# Tuning a nanobody against a peptidoglycan binding-like domain

The target is a peptidoglycan binding-like domain-containing protein from Candidatus Nealsonbacteria bacterium.

Target sequence: MTIEELKVKIAEISAFIAQLKAQIAQLLEKEVTEEIPANYRFTINLEYGQTNDDVRYLQIFLKAQGQEIYPEGIVSGWFGPLTKKAVIHFQEKYAQDILVPWELTAGTGFVGQTTRDKINEILGN

Starting nanobody, numbered sequentially along the chain: QVQLQESGGGLVQAGGSLRLSCAASGSISSNNPMGWYRQAPGKEREFVAAIFGRSSTNYADSVKGRFTISRDNAKNTVYLQMNSLKPEDTAVYYCAVSSDGDTRFDYWGQGTQVTVSS

Predicted starting complex, target first:
């Protein structure tokens, strides 16, 4: 096995461990709500690698957008590969508002101001 | 209030590599979005690559796997490593930055010519 093959394997195992950790956290908090607080607004940038409640709220929002957006629907609080893919799907669905100002046609996976503005608009906040 | 200085363009044979650099100066913050666009003669400007935040990268389909964008936030500099160059990559490459950080690219460089000969 080459060094590069080992690096790929490490990345795959790391992703799997992260998924198991998210599953454990959800089981330990059996009363975890899948609701966004009524007055909550997305006010900070969110991106791959973050773990926090703002990410958990993002995941709840993306899950509510349907299977075309977030088919896995995992609400873990960790911004991982599946969350990034879901953000990309969301951005492409609303490309006119989120991507066109940047002259982009593909989603970025970065939850910046144009993405946050659209999310907050949909939430009514 | 923002100035962009591209460098690294030139003439290269197909299959070769080039590394473009773009230094931003003026009123910008670290992690402001930066990217690369290109325009070939008679064509409209097209997206090549961009980096948002610390590590969120995006690429045009035509360059995925061949081009890599990276940044040095301490120097407010973005790089474009272009490998496996093809004649259709021939264009003027423009650096762009978003001075407000999150809404659009509002400052553009003068461009650097990349010519890929077959």
């Amino acid at each position: 096995m080459t060094i590069e093959e080992l690096k790929v394997k490490i990345a795959e195992i790391s992703a799997f461990i992260a998924q198991l950790k998210a599953q454990i956290a959800q089981l330990l908090e059996k009363e975890v709500t899948e609701e966004i607080p009524a007055n909550y607004r997305f006010t900070i940038n969110l991106e791959y690698g973050q773990t926090n409640d703002d990410v958990r709220y993002l995941q709840i929002f993306l899950k509510a957008q349907g299977q075309e957006i977030y088919p896995e629907g995992i609400v873990s609080g960790w911004f991982g590969p599946l969350t990034k893919k879901a953000v990309i799907h969301f951005q492409e669905k609303y490309a006119q508002d989120i991507l066109v100002p940047w002259e982009l046609t593909a989603g970025t996976g970065f939850v910046g101001q144009t993405t946050r503005d659209k999310i907050n608009e949909i939430l009514g906040n | 209030q923002v100035q962009l200085q591209e460098s690294g363009g030139g003439l290269v044979q197909a299959g070769g590599s080039l590394r473009l650099s773009c230094a931003a100066s003026g009123s910008i913050s670290s992690n402001n979005p930066m990217g690369w666009y290109r325009q070939a003669p008679g064509k409209e400007r097209e997206f090549v690559a961009a980096i948002f935040g610390r590590s969120s990268t995006n690429y045009a389909d035509s360059v995925k796997g061949r081009f890599t964008i990276s940044r040095d936030n301490a120097k407010n500099t973005v790089y474009l490593q272009m490998n496996s160059l093809k004649p259709e990559d021939t264009a003027v490459y423009y650096c762009a930055v978003s001075s407000d950080g999150d809404t659009r690219f509002d400052y553009w460089g003068q461009g650097t010519q990349v010519t890929v000969s077959s």

All structures and outcomes here are computed predictions, and none is measured.

## Candidate 1

Q: What do S56->H in CDR2 and T103->I in CDR3 do to predicted binding?

A: They weaken it greatly, so the starting nanobody remains the template, the best design so far. Its S56 hydrogen-bonds to target E47 and rests against target F110, while its T103 only grazes the target. A histidine ring may crowd that small polar site, but the candidate has no reliable pose, and either change could be responsible.

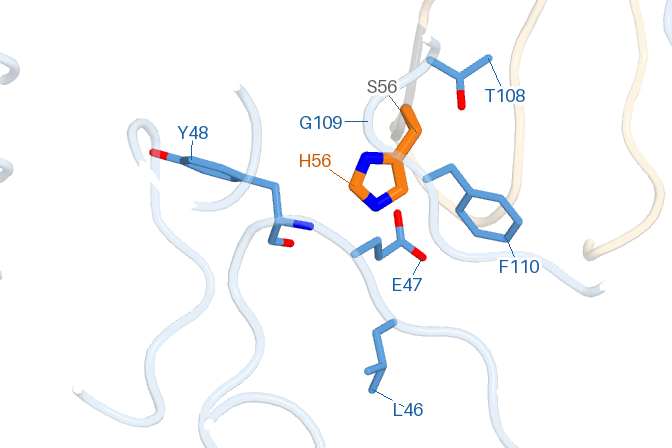
S56->H overlaid on the template's pose near target E47 and F110, with the old side chain gray, the new one orange and target residues blue. Dashes in these pictures mark polar contacts in a single prediction; the discussion ignores those that don't recur across predictions.

## Candidate 2

Q: Rank G53->Y and R54->I in CDR2, plus F105->Y in CDR3, against the template: which is predicted to bind more strongly?

A: The template, by far. Its G53 skirts target E47 and F110, its R54 backbone hydrogen-bonds to target E47, and its F105 lies against target W102. Tyrosine in place of glycine adds bulk and restricts the backbone, which could distort CDR2. With no dependable pose, the cause stays open.

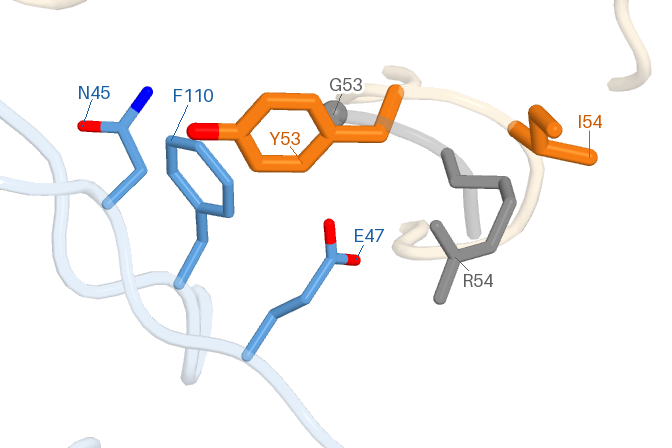
G53->Y and R54->I overlaid on the template's pose beside target N45, E47 and F110.

## Candidate 3

Q: Compare the S56->Y candidate with the template: which is expected to bind more tightly?

A: The template, by a wide margin. This lone change shows that binder position 56 is sensitive. The candidate cannot be placed confidently, but tyrosine is probably too large to sit against target F110 while offering its hydroxyl to target E47, as serine does.

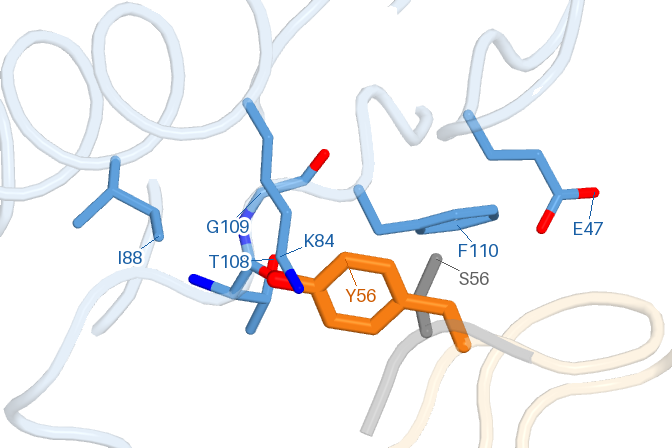
S56->Y with target E47, T108 and F110.

## Candidate 4

Q: How do R54->K and S56->K affect modelled binding?

A: It falls sharply. Lysines near the acidic target E47 might seem attractive, but the template holds that residue through the CDR2 backbone and the short S56 side chain. A long lysine may overshoot that arrangement, though no trustworthy pose emerges to check this.

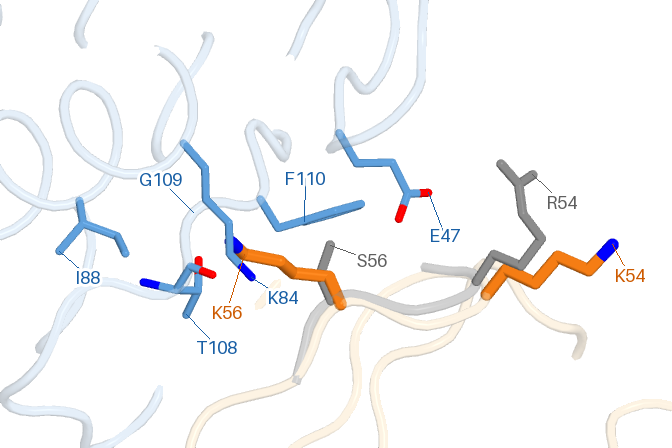
R54->K and S56->K overlaid on the template's pose near target E47, K84 and F110.

## Candidate 5

Q: Which ranks higher for predicted binding, the template or a candidate with R54->S, T103->M and R104->Y?

A: The template. Its R54 bonds to target E47 through the backbone, which serine could also do. Its T103 and R104 in CDR3 only brush target P101 and W102. The candidate's placement is uncertain, and these contacts do not explain the loss.

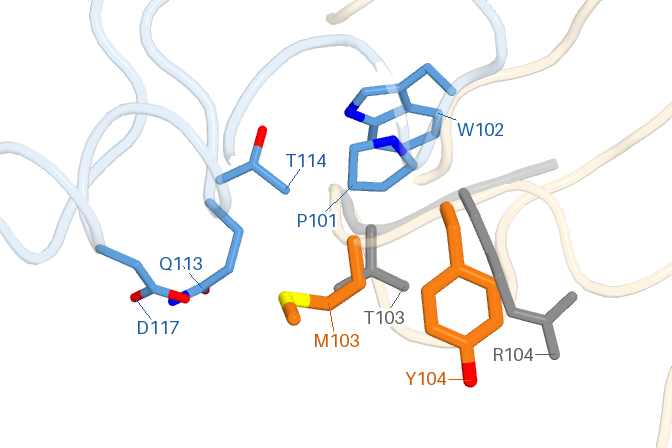
T103->M and R104->Y near target P101, W102, Q113 and T114.

## Candidate 6

Q: Is the template or a candidate with F52->I, S55->T and D102->T expected to bind more tightly?

A: The template, by a long way. Its F52 in CDR2 spans target W102, L104, T108 and F110, a largely hydrophobic patch that isoleucine may cover less well than a flat ring. Binder S55 bonds to target E47 through its backbone, and binder D102 leans on target Q113. Without a credible pose, no single change can be blamed.

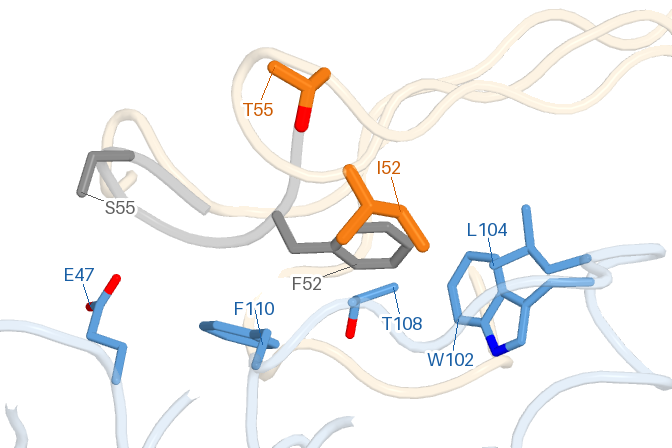
F52->I and S55->T with target E47, W102, L104 and F110.

## Candidate 7

Q: What happens to predicted binding with F52->Y, R54->N and F105->Y?

A: It weakens greatly, and no convincing pose is found. Binder F52 and F105 both press on target W102, and each gains a hydroxyl that could be costly to bury. R54->N also alters the loop holding target E47, so the tyrosines are only suspects.

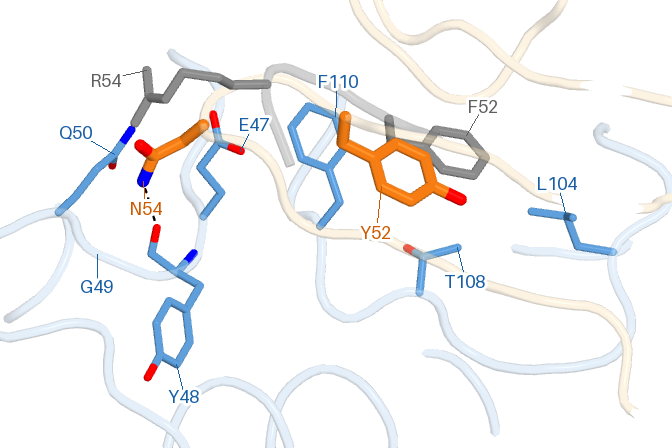
F52->Y and R54->N near target E47, L104, T108 and F110.

## Candidate 8

Q: Rank D102->S and D106->A, both in CDR3, against the template: which binds more strongly in the prediction?

A: The candidate appears far stronger and becomes the template. Binder D102 lay against target Q113, whereas serine hardly reaches it. Binder position 106 has no lasting contact before or after, and binder S55 loses its backbone bond to target E47.

The contacts therefore do not explain the gain. Shedding two negative charges may help near a target surface that includes the acidic E47 and E103.

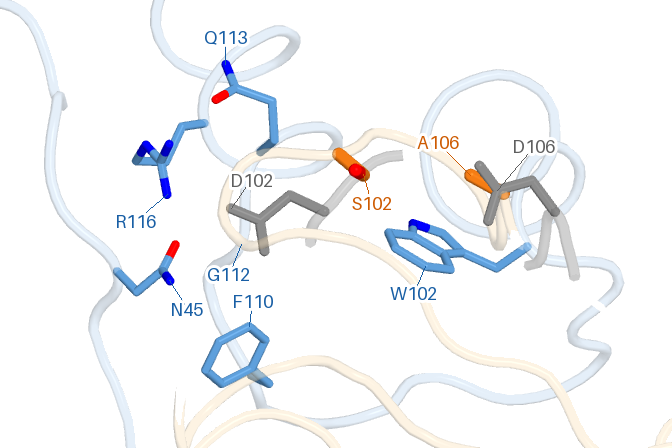
D102->S and D106->A with target W102, Q113 and R116.

## Candidate 9

Q: Compare the S56->T candidate with the template: which is modelled to bind more tightly?

A: The candidate, which becomes the new template. In the previous template, S56 makes only glancing contact. Threonine hydrogen-bonds to target E47 through both backbone and side chain, and nestles against target F110. Binder S55 regains its bond to target E47, while binder N58 shifts its hydrogen bond from the backbone of target G107 to that of target T108.

Threonine keeps the hydroxyl and adds just a methyl group, which plausibly fills space and steadies the loop.

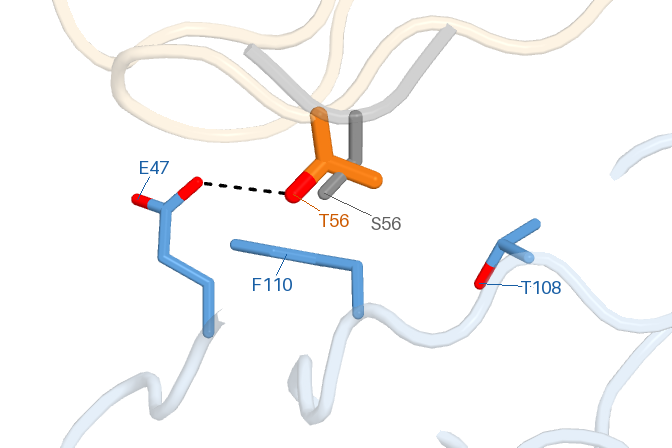
S56->T beside target E47, T108 and F110.

## Candidate 10

Q: What do N31->S in CDR1 and T56->S do to expected binding?

A: They weaken it markedly. Binder position 31 makes no steady contact either way. Serine at 56 still meets target F110 but loses both bonds to target E47, and binder N58 swings back to target G107. Since this reverses the previous improvement, position 56 is the likelier cause, though N31->S may contribute.

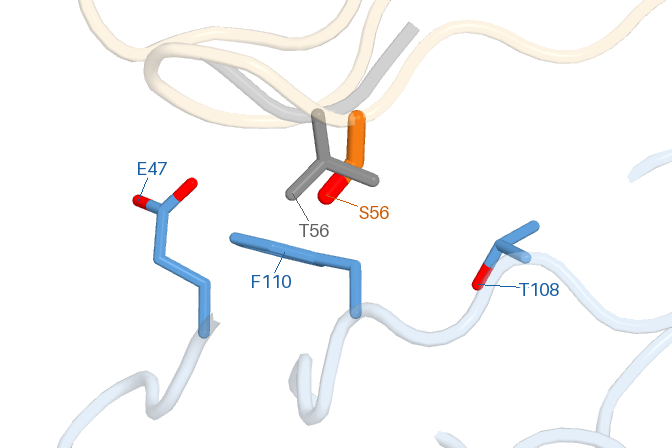
T56->S beside target E47, T108 and F110.

## Candidate 11

Q: Rank N31->G and P33->A in CDR1, plus G101->P in CDR3, against the template: which is predicted to bind more strongly?

A: The candidate appears stronger, and all three changes enter the template. Binder position 31 still has no steady contact, A33 sits against target W102 as proline did, and position 101 still only skims target Q113. Binder F52 even loses its contact with target L104.

These contacts offer no explanation. The changes may instead favor useful loop shapes, since glycine frees a backbone and proline stiffens it.

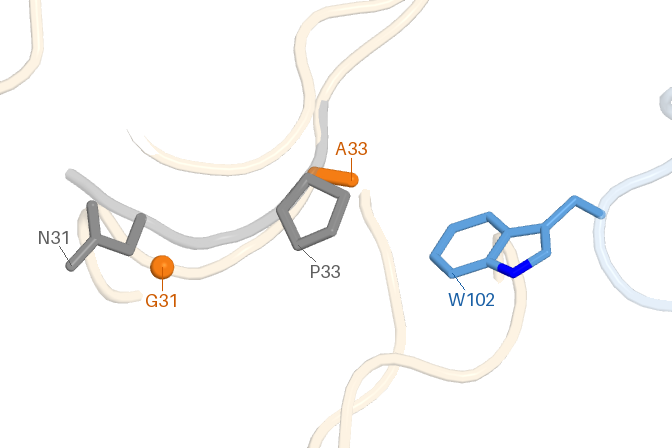
N31->G and P33->A with target W102.

## Candidate 12

Q: Compare T56->N plus N58->Q in CDR2 with the template: which is expected to bind more tightly?

A: The template, by far. Asparagine at 56 keeps contact with target F110 but forms neither bond to target E47. Glutamine at 58 loses the hydrogen bond to target T108, and binder T103 loses a backbone bond to target W102.

Added packing, of binder F52 on target L104 and binder P101 on target Q113, does not compensate. Both replacements are polar, so the problem is probably reach and geometry.

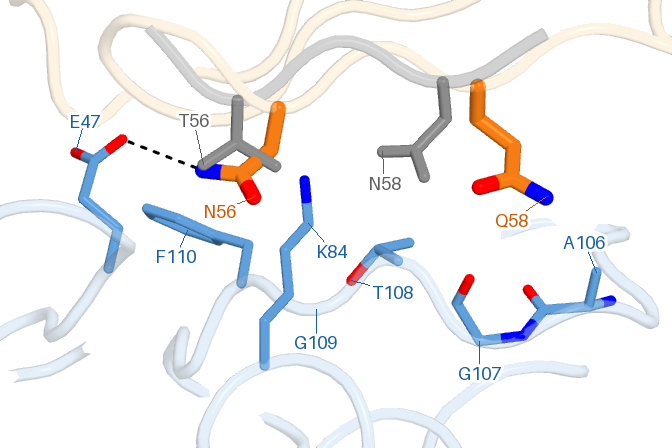
T56->N and N58->Q near target E47, G107, T108 and F110.

## Candidate 13

Q: What does N58->S do to predicted binding?

A: Nothing notable; it holds steady, and the template keeps N58. Asparagine hydrogen-bonds to the backbone of target T108 and lies against that residue, while the shorter serine scarcely reaches it. That bond therefore seems dispensable. This points toward T56->N in candidate 12, although glutamine's extra length could do harm of its own.

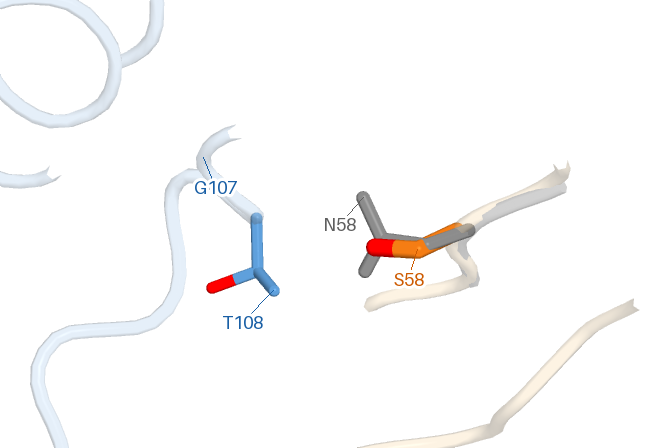
N58->S beside target G107 and T108.

## Candidate 14

Q: Which ranks higher for predicted binding, the template or a candidate with T56->S and S102->D?

A: The template. This time serine at 56 keeps both bonds to target E47 and the contact with target F110. Aspartate at binder position 102 packs against target W102, which serine only grazed. Lost contacts thus cannot explain the drop, but the missing methyl group or the restored negative charge might.

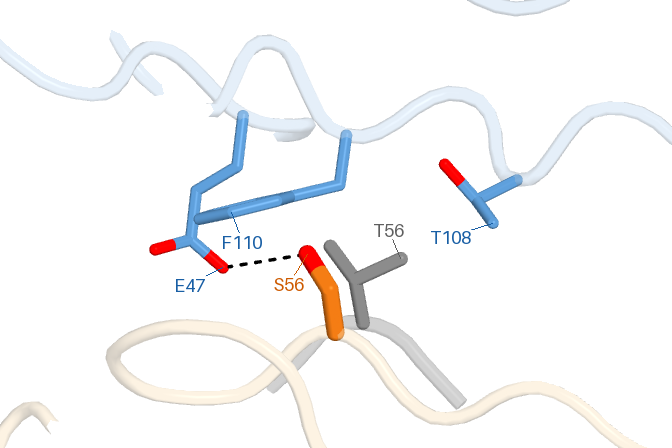
T56->S with target E47, T108 and F110.

## Candidate 15

Q: Compare S102->D plus T103->S with the template: which is modelled to bind more tightly?

A: The template does. Binder D102 again presses on target W102. Serine at binder position 103 keeps the backbone bond to target W102 and contact with target Q113, but loses threonine's contact with target T114. Aspartate at 102 is common to this loss and the previous one, which suggests it is unfavorable, though it is never tested alone.

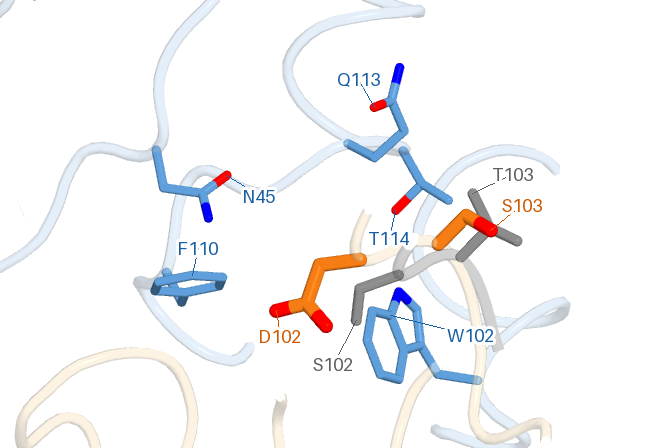
S102->D and T103->S near target W102, Q113 and T114.

## What the predictions favor

The best design is candidate 11, predicted to bind far more strongly than the starting nanobody. It carries N31->G, P33->A, S56->T, G101->P, D102->S and D106->A.

Final sequence: QVQLQESGGGLVQAGGSLRLSCAASGSISSGNAMGWYRQAPGKEREFVAAIFGRSTTNYADSVKGRFTISRDNAKNTVYLQMNSLKPEDTAVYYCAVSSDPSTRFAYWGQGTQVTVSS

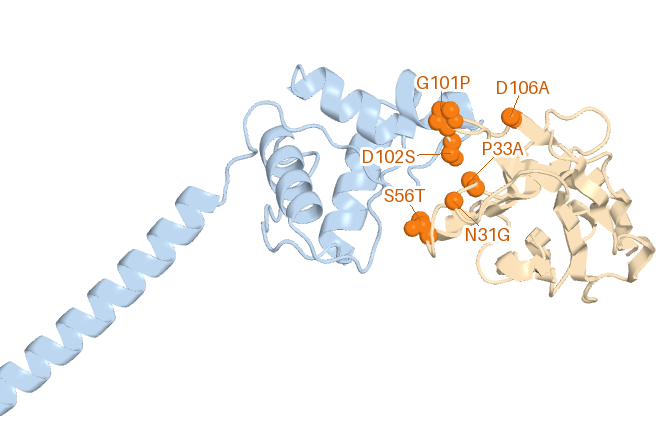
The final complex, with the target pale blue, the binder pale orange and side chains that differ from the start as orange spheres.

Target W102 is the hub of the modelled interface, surrounded by binder A33, F52, S98 and F105 and hydrogen-bonded by binder Y37 and the T103 backbone. In the framework, binder R45 forms a salt bridge with target E103 and binder F47 covers target L104, though neither position is varied.

Target E47 is held by the backbone of binder residues 54 to 56 and by the hydroxyl of T56, which also meets target F110. The predictions favor this small, branched, hydroxyl-bearing side chain at 56, while position 58 accepts asparagine or serine.

On the less direct evidence of grouped changes, they favor phenylalanine at binder positions 52 and 105, threonine at 103, and small uncharged residues at 102 and 106. They argue against bulky or long side chains at binder position 56 and, more tentatively, against returning aspartate to 102.